Designing a minibinder against a DUF721 domain-containing protein

An extended strand and a partly greasy helical surface ask different things of a binder. The strand offers backbone groups that need precisely aligned hydrogen bonds, while the helices offer leucines and phenylalanines bordered by charged side chains. This site, on a DUF721 domain-containing protein from a Cytophagales bacterium, presented both to a 93-residue minibinder. All structures and binding effects here were computed, and none was measured.

Target sequence: MAFGRNSKPTYRKSVAVTAGDAIAELLKLYQLEGKFNETFVVANWEKIMGKTISSRTEKIFFKDKLMFLKLSSSPLKKDMMLSKQTIIDLINKEAGAKVVEDVVFL

Starting binder: SISLKILRKILRAAKRGNIKIKEEGDYLVLDLDVSGDDDDDDDDVSYLTVKFKMSKKARKMLKRFLKRMAKNLKKLSEEEFEKFADAFLKALQ

Modelled complex:
């Protein structure tokens, strides 16, 4: 109980969310999780891949579990193509989820 | 159907470790300590409870997602979190 000579009362708020049918709710959760993971990978691209790769990354986006990656350096692109599976494993490990199944180099 | 404002509060509470997750009947219940939030018109609210009425399978999925989300968000600084949240919430629109 808060009073005028103390801090004002602690206020609690309650919000209820009712999901629709069972299939629709699971699909929405799956899509929500997917979007979170993709955004996390992009937001942490430099931390995951390092400055050399991040500074030479022109474009990165997702379609399903394919990551599309455009690099400004042809030698770097070729090195990354040769190490594709290692890169996929690193990204998924850092995200804590299977975000990427394959990388498409543009 | 949840507002993006409430979702942002869930994300911030998860990052800060200010979230408790429990089940009550058909609900997954999130108790959030939001007393440190000072960025909106709800700044005199200290605690927020969000209840999701959903199937048992969906509650299990959401609970696992929230825990993985929290682990990842804790890797971010506060500034990095706000930028991430901006991008993520925009992507949901």
């Amino acid at each position: 109980m808060a009073f005028g000579r103390n801090s004002k009362p602690t206020y609690r708020k309650s919000v209820a969310v009712t999901a629709g049918d069972a299939i629709a709710e699971l699909l929405k959760l799956y899509q929500l999780e997917g979007k979170f993971n993709e955004t996390f990978v992009v937001a942490n691209w430099e931390k995951i891949m390092g400055k050399t790769i991040s500074s030479r990354t022109e474009k990165i986006f997702f379609k399903d579990k394919l990551m599309f990656l455009k690099l400004s350096s042809s030698p770097l692109k070729k090195d990354m193509m040769l190490s594709k599976q290692t890169i996929i494993d690193l990204i998924n490990k850092e995200a804590g989820a299977k975000v990427v199944e394959d990388v498409v180099f543009l | 159907s949840i507002s993006l404002k409430i979702l942002r509060k869930i994300l911030r509470a998860a990052k800060r470790g200010n979230i408790k997750i429990k089940e009550e009947g058909d609900y997954l219940v999130l108790d959030l300590d939001v007393s440190g939030d000072d960025d909106d018109d709800d700044d005199d609210v200290s605690y927020l409870t969000v209840k999701f009425k959903m199937s048992k399978k969906a509650r299990k999925m959401l609970k696992r997602f929230l825990k993985r989300m929290a682990k990842n968000l804790k890797k971010l600084s506060e500034e990095e979190f706000e930028k991430f949240a901006d991008a993520f919430l925009k992507a949901l629109q």

The binder's third strand paired with the target from Tyr11 to Ala19, while its second and third helices covered the target's helical surface around Leu29, Leu32, Phe36 and Phe40. Every change was made in the binder, and each trial was compared with the reference, the best design up to that point.

Trial 1 combined Phe52→Ile, Leu76→Ile and Leu92→Pro. The original residues rested against target Val17, Phe40, and Leu32 and Lys35, respectively. Predicted binding was far weaker than for the reference. Ile76 still met Phe40, but Ile52 only grazed Val17 and Pro92 lost Leu32. Reduced hydrophobic coverage probably mattered, and proline may have disturbed the helix's end.

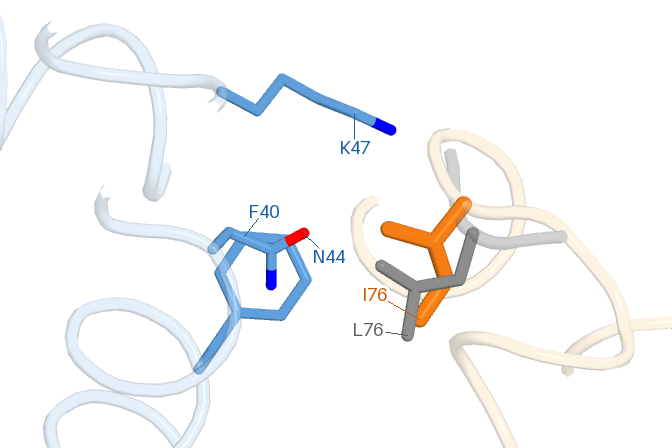
Leu76→Ile beside target Phe40, Asn44 and Lys47, with the old side chain gray, the new one orange and target residues blue. Here and below, any dashes link polar atoms that lie close in one sampled model; the discussion ignores those that don't recur across predictions.

Trial 2 made Ala58→Ile, where the alanine touched target Glu25, and Glu80→Tyr, where the glutamate formed a salt bridge with target Lys47. The variant was predicted to lose affinity. Ile58 met Ala22 instead, the salt bridge disappeared, and binder Lys57 and Leu62 lost their target contacts. Besides the missing charge pair, the bulkier isoleucine may have displaced its helix.

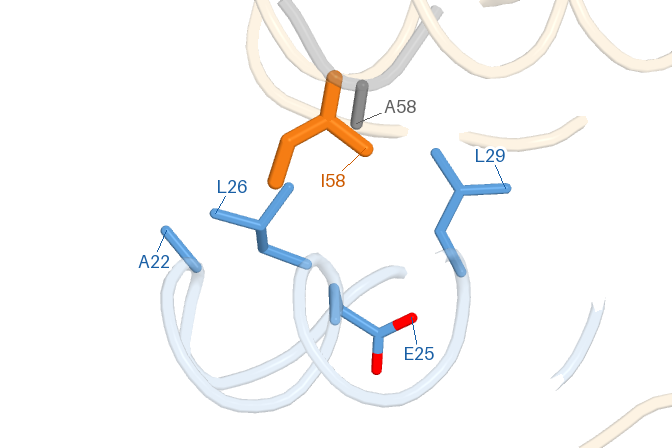
Ala58→Ile near target Ala22, Glu25, Leu26 and Leu29.

Trial 3 paired Met69→Ile with Phe88→Glu. Both old residues touched target Phe36, and Phe88 also reached Leu32, Lys35 and Thr39. With these changes, the binder was expected to hold much more loosely. No reliable bound arrangement emerged, so contacts could not explain the result, although burying a carboxylate in place of a ring is usually costly.

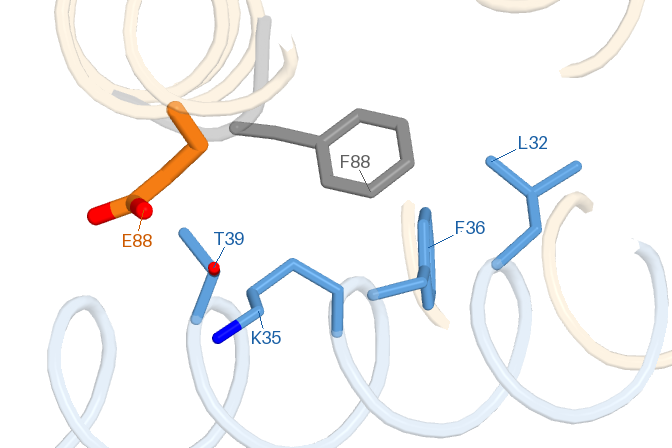
Phe88→Glu, overlaid on the earlier design's pose, with target Leu32, Lys35, Phe36 and Thr39.

Trial 4 introduced Phe65→His, Lys75→Phe and Leu92→Met. Phe65 lay against target Leu32, Glu33 and Phe36, Lys75 hydrogen-bonded to target Lys47 and Glu94, and Leu92 touched target Leu32 and Lys35. Computed binding strength fell below the reference. Met92 preserved its contacts, but His65 kept only Glu33 and Phe75 lost the hydrogen bonds. The smaller, more polar histidine probably covered the hydrophobic patch poorly.

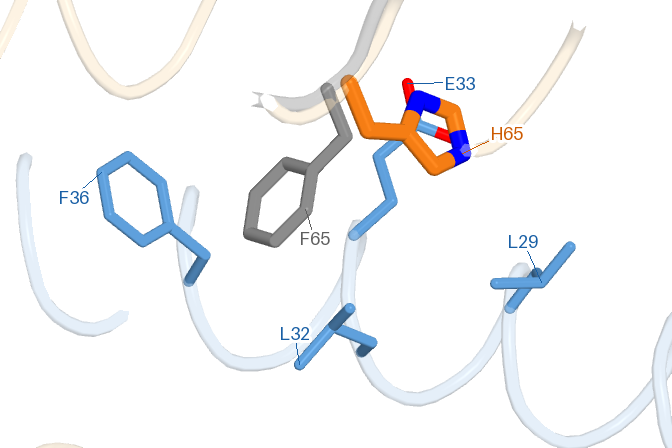
Phe65→His with target Leu29, Leu32, Glu33 and Phe36.

Trial 5 brought together Lys53→Ile, Leu73→Ala and Leu76→Val. Lys53 paired through its backbone with target Val17 and Ala19 and touched Thr18, while the leucines met target Phe36 and Phe40, respectively. A large loss of affinity was predicted. Ile53 kept the pairing but left Thr18, and neither shortened replacement for leucine reached its phenylalanine, which likely left those rings underpacked.

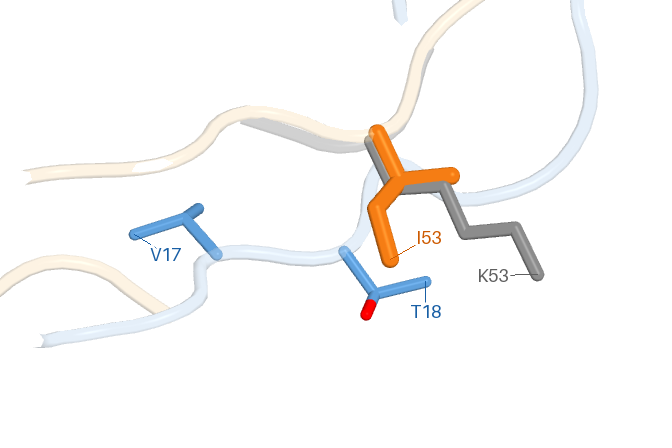
Lys53→Ile beside target Val17 and Thr18.

Trial 6 tested Arg68→Lys and Leu92→Trp. The arginine formed a salt bridge with target Glu33, and the leucine sat against target Leu32 and Lys35. The modelled binder gripped more loosely. Lys68 merely brushed Glu33 and Gly96, while Trp92 traded Lys35 for Gln31. The indole may have fitted poorly, but the two effects could not be separated.

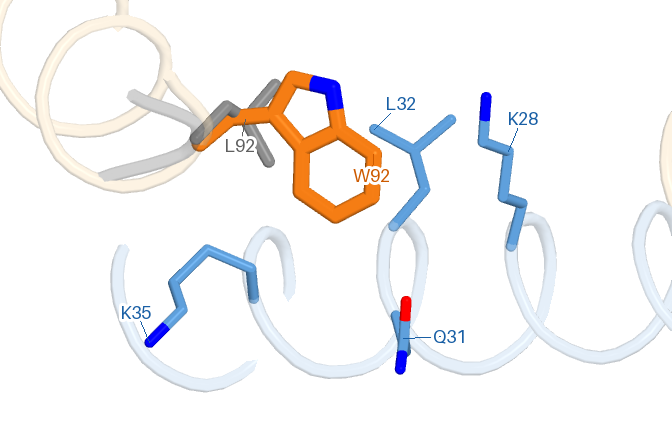
Leu92→Trp among target Lys28, Gln31, Leu32 and Lys35.

Trial 7 made Phe52→Trp, Ala58→Met and Phe88→Trp, at positions facing target Val17, Glu25 and the Leu32-to-Thr39 stretch, respectively. Predicted binding dropped far below the reference. Met58 reached additional residues and Trp88 hydrogen-bonded to the Leu32 backbone, yet binder Lys53 lost its pairing with target Val17 and Ala19. Extra bulk plausibly pried the strands apart, outweighing the local gains.

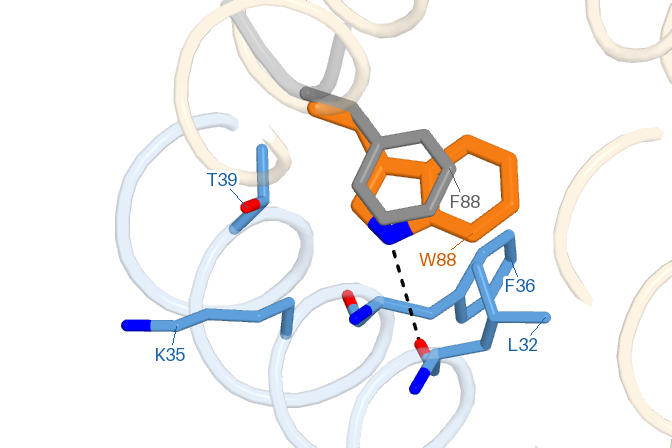
Phe88→Trp with target Leu32, Lys35, Phe36 and Thr39.

Trial 8 combined Leu76→Lys, at the contact with target Phe40, and Phe88→Gln, at the contact with target Phe36 and its neighbours. The variant was expected to lose much of its affinity. Its placement was too uncertain to assign contacts, but both changes presumably put groups that prefer water against hydrophobic surface.

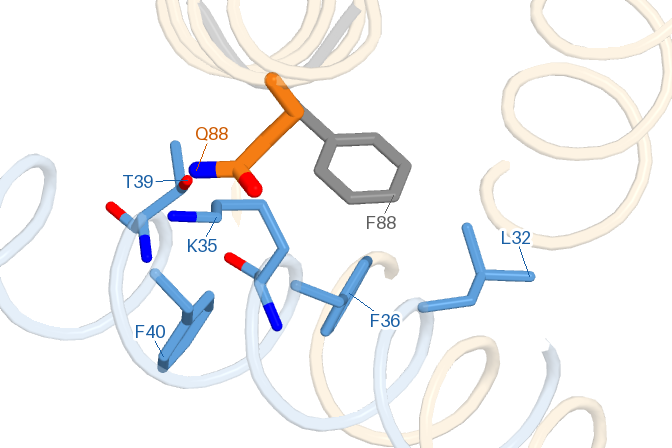
Phe88→Gln, superimposed on the earlier design's pose, with target Leu32, Lys35, Phe36, Thr39 and Phe40.

Trial 9 introduced Lys20→Glu, Ser46→Lys and Phe88→Tyr. Lys20 had no lasting target contact, Ser46 paired with the backbone of target Tyr11, and Phe88 covered target Leu32, Lys35, Phe36 and Thr39. The binder was predicted to hold more tightly, and this variant became the reference. Glu20 stayed out of contact, while Lys46 kept the pairing and also leaned on Tyr11. Tyr88 retained Lys35, Phe36 and Thr39 and hydrogen-bonded to the Leu32 backbone. Its hydroxyl may have added a polar anchor with little extra bulk, though no change was tested alone.

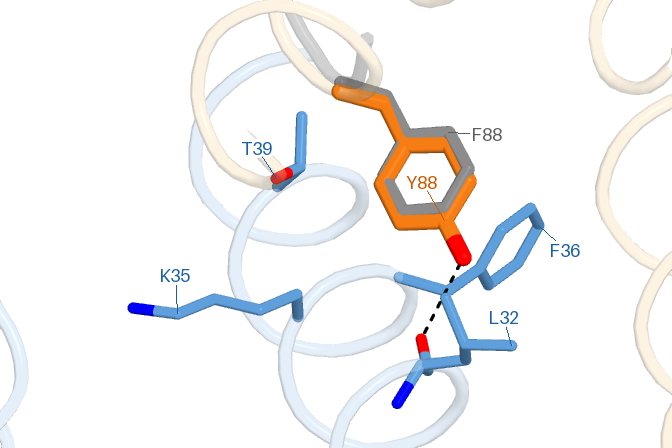
Phe88→Tyr against target Leu32, Lys35, Phe36 and Thr39.

Trial 10 made Thr49→Leu and Lys75→His. Thr49 paired with target Lys13 and Val15 and touched Ser14, while Lys75 hydrogen-bonded to the backbone of target Glu94. Computed binding was about level with the reference, which stayed in place. Leu49 preserved its contacts, probably because pairing relies on the backbone. His75 lost its bond, suggesting that this link was dispensable.

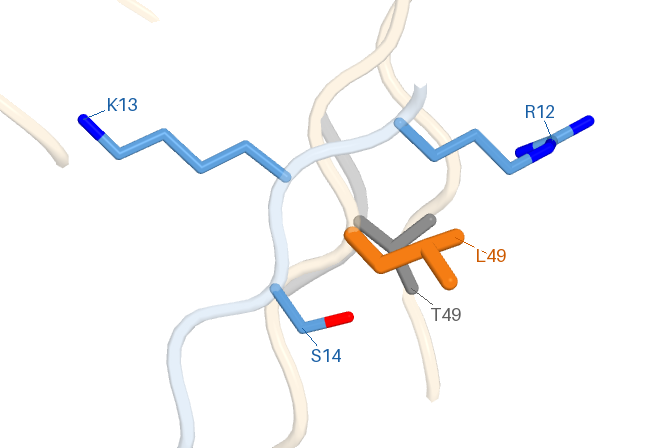
Thr49→Leu alongside target Arg12, Lys13 and Ser14.

Trial 11 combined Ile19→Leu, Met69→Gln and Asn72→Val. Ile19 had no regular target partner, Met69 touched target Phe36, and Asn72 met Phe36 and Phe40 while hydrogen-bonding to the target's Ala95 backbone. Affinity was predicted to decline. The ring contacts survived, but valine could not make the hydrogen bond, and binder Asp42 and Lys75 also lost polar links. Those losses, or a polar glutamine against Phe36, could explain the decline.

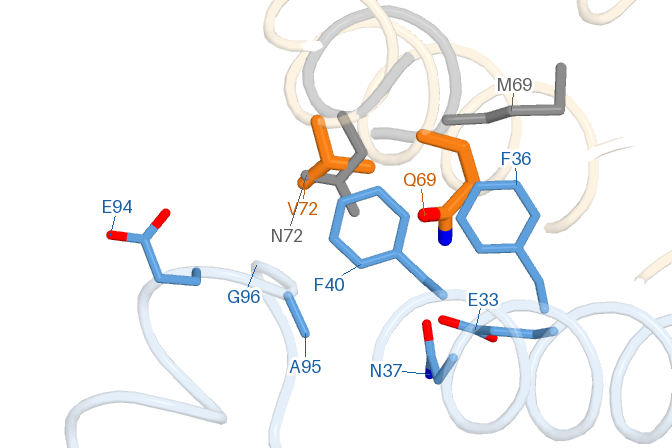
Asn72→Val and Met69→Gln near target Phe36, Phe40 and Ala95.

Trial 12 tested Thr49→Ser and Lys53→Leu, both in the strand paired with the target, with Leu73→Val at the contact with target Phe36. The modelled binder held about as before, so the reference stood. Ser49 kept its contacts, and Leu53 remained paired with Val17, though not Ala19. Val73 still reached Phe36, unlike the earlier alanine, so modest shortening seemed tolerable.

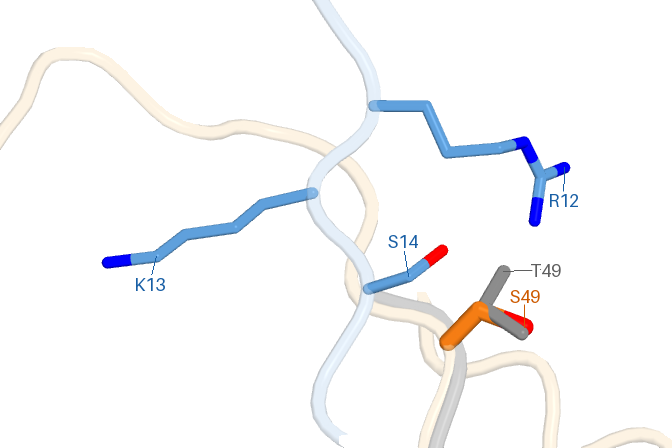
Thr49→Ser beside target Arg12, Lys13 and Ser14.

Trial 13 paired Phe52→Tyr with Phe65→Arg. The first ring touched target Val17, and the second target Leu32, Glu33 and Phe36. Predicted binding was much weaker. Arg65 gained a salt bridge with Glu33 but abandoned Leu32 and Phe36. Tyr52 kept Val17, although binder Lys53 lost its bond to Ala19. The new charge pair apparently could not offset the lost packing and pairing.

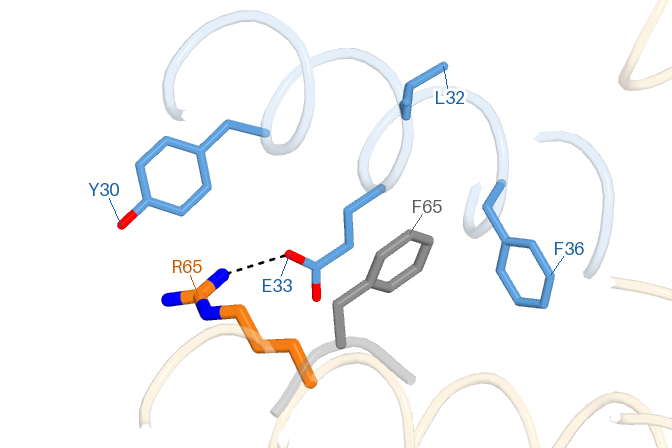
Phe65→Arg with target Tyr30, Leu32, Glu33 and Phe36.

Trial 14 made Phe65→Arg, Leu76→Tyr and Tyr88→Ile. Phe65 and Tyr88 both touched target Phe36, and Leu76 met target Phe40. Affinity was expected to fall sharply. Without a dependable model of the complex, the cause remained uncertain, but removing both rings from around Phe36 was a plausible contributor.

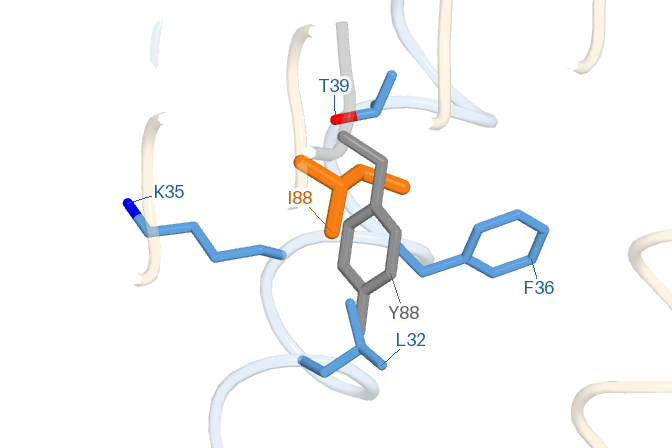
Tyr88→Ile near target Leu32, Lys35, Phe36 and Thr39.

Trial 15 introduced Met61→Glu, Leu62→Val and Phe65→Tyr. The first two old residues touched target Leu29, Met61 also met Tyr30, and Phe65 covered Leu32, Glu33 and Phe36. Looser binding was predicted. Val62 kept Leu29, but Glu61 lost it, and Tyr65 shifted toward Leu29 and Tyr30, leaving Leu32 and Phe36. Added polarity probably suited this greasy stretch poorly.

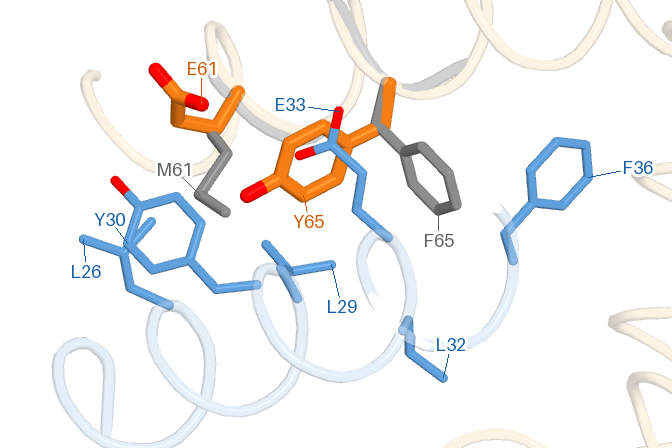
Phe65→Tyr and Met61→Glu with target Leu29, Tyr30, Leu32, Glu33 and Phe36.

Trial 16 combined Arg68→Asn and Leu76→Met. In the current reference, Arg68 only skimmed target Glu33, Gly96 and Ala97, while Leu76 rested on target Phe40. Computed binding strength rose, making this variant the reference. Asn68 hydrogen-bonded to the target's Ala95 backbone, Met76 lightly touched Phe40, Asn44 and Lys47, and binder Leu11 met target Phe36. A short, well-placed amide may have served better than a loosely engaged arginine, although methionine's share was unknown.

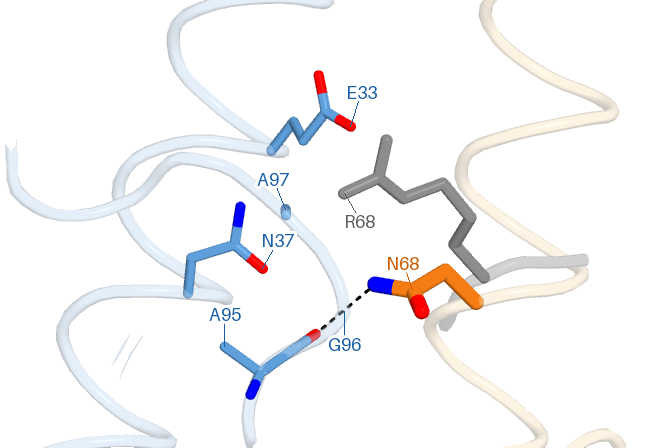
Arg68→Asn near target Glu33, Asn37, Ala95, Gly96 and Ala97.

Trial 17 made Asp33→Phe, at a position without persistent target contact, and Asp44→Ser, where the aspartate touched target Tyr11. The variant was predicted to keep roughly the same affinity, and neither change was retained. Phe33 found no partner and Ser44 only grazed Tyr11, suggesting that this loop contact contributed little.

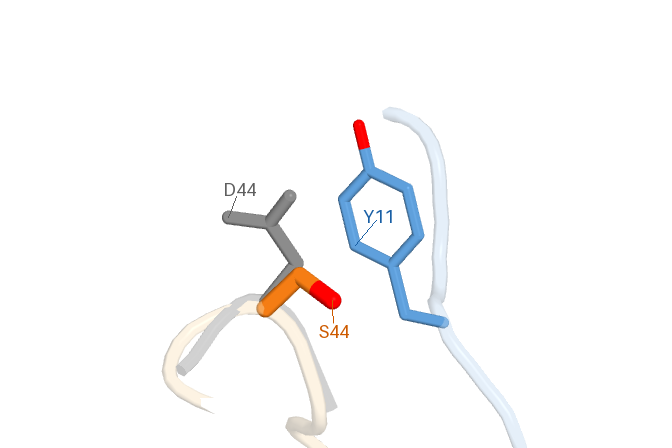
Asp44→Ser beside target Tyr11.

The best design was therefore that of trial 16, carrying Lys20→Glu, Ser46→Lys, Arg68→Asn, Leu76→Met and Phe88→Tyr. It had a confidently modelled interface and was predicted to bind better than the starting design.

Final binder: SISLKILRKILRAAKRGNIEIKEEGDYLVLDLDVSGDDDDDDDDVKYLTVKFKMSKKARKMLKRFLKNMAKNLKKMSEEEFEKFADAYLKALQ

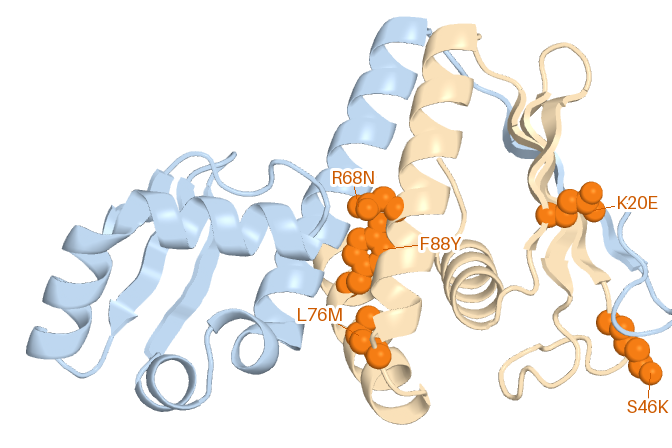
The whole final complex, with the target pale blue, the binder pale orange and side chains differing from the start shown as orange spheres.

The predictions favor a binder that keeps its backbone at 46 to 53 paired with the target strand. Side chains at 49 and 53 can vary, while phenylalanine remains the preferred choice at 52, against target Val17. On the helices, they favor hydrophobic residues at binder 61, 62, 69, 73, 76 and 92, with Phe65, Phe84 and Tyr88 surrounding target Phe36. Around that patch, they favor asparagines at binder 68 and 72 to meet the target's Ala95 backbone, and glutamate at 80 opposite target Lys47.

Because changes always came in groups, these preferences remain inferences. The predictions weigh against charged or strongly polar replacements in the hydrophobic patch, extra bulk at binder 52 and 58, and shortening 73 and 76 together. They favor new hydrogen bonds that leave the packing and strand pairing intact.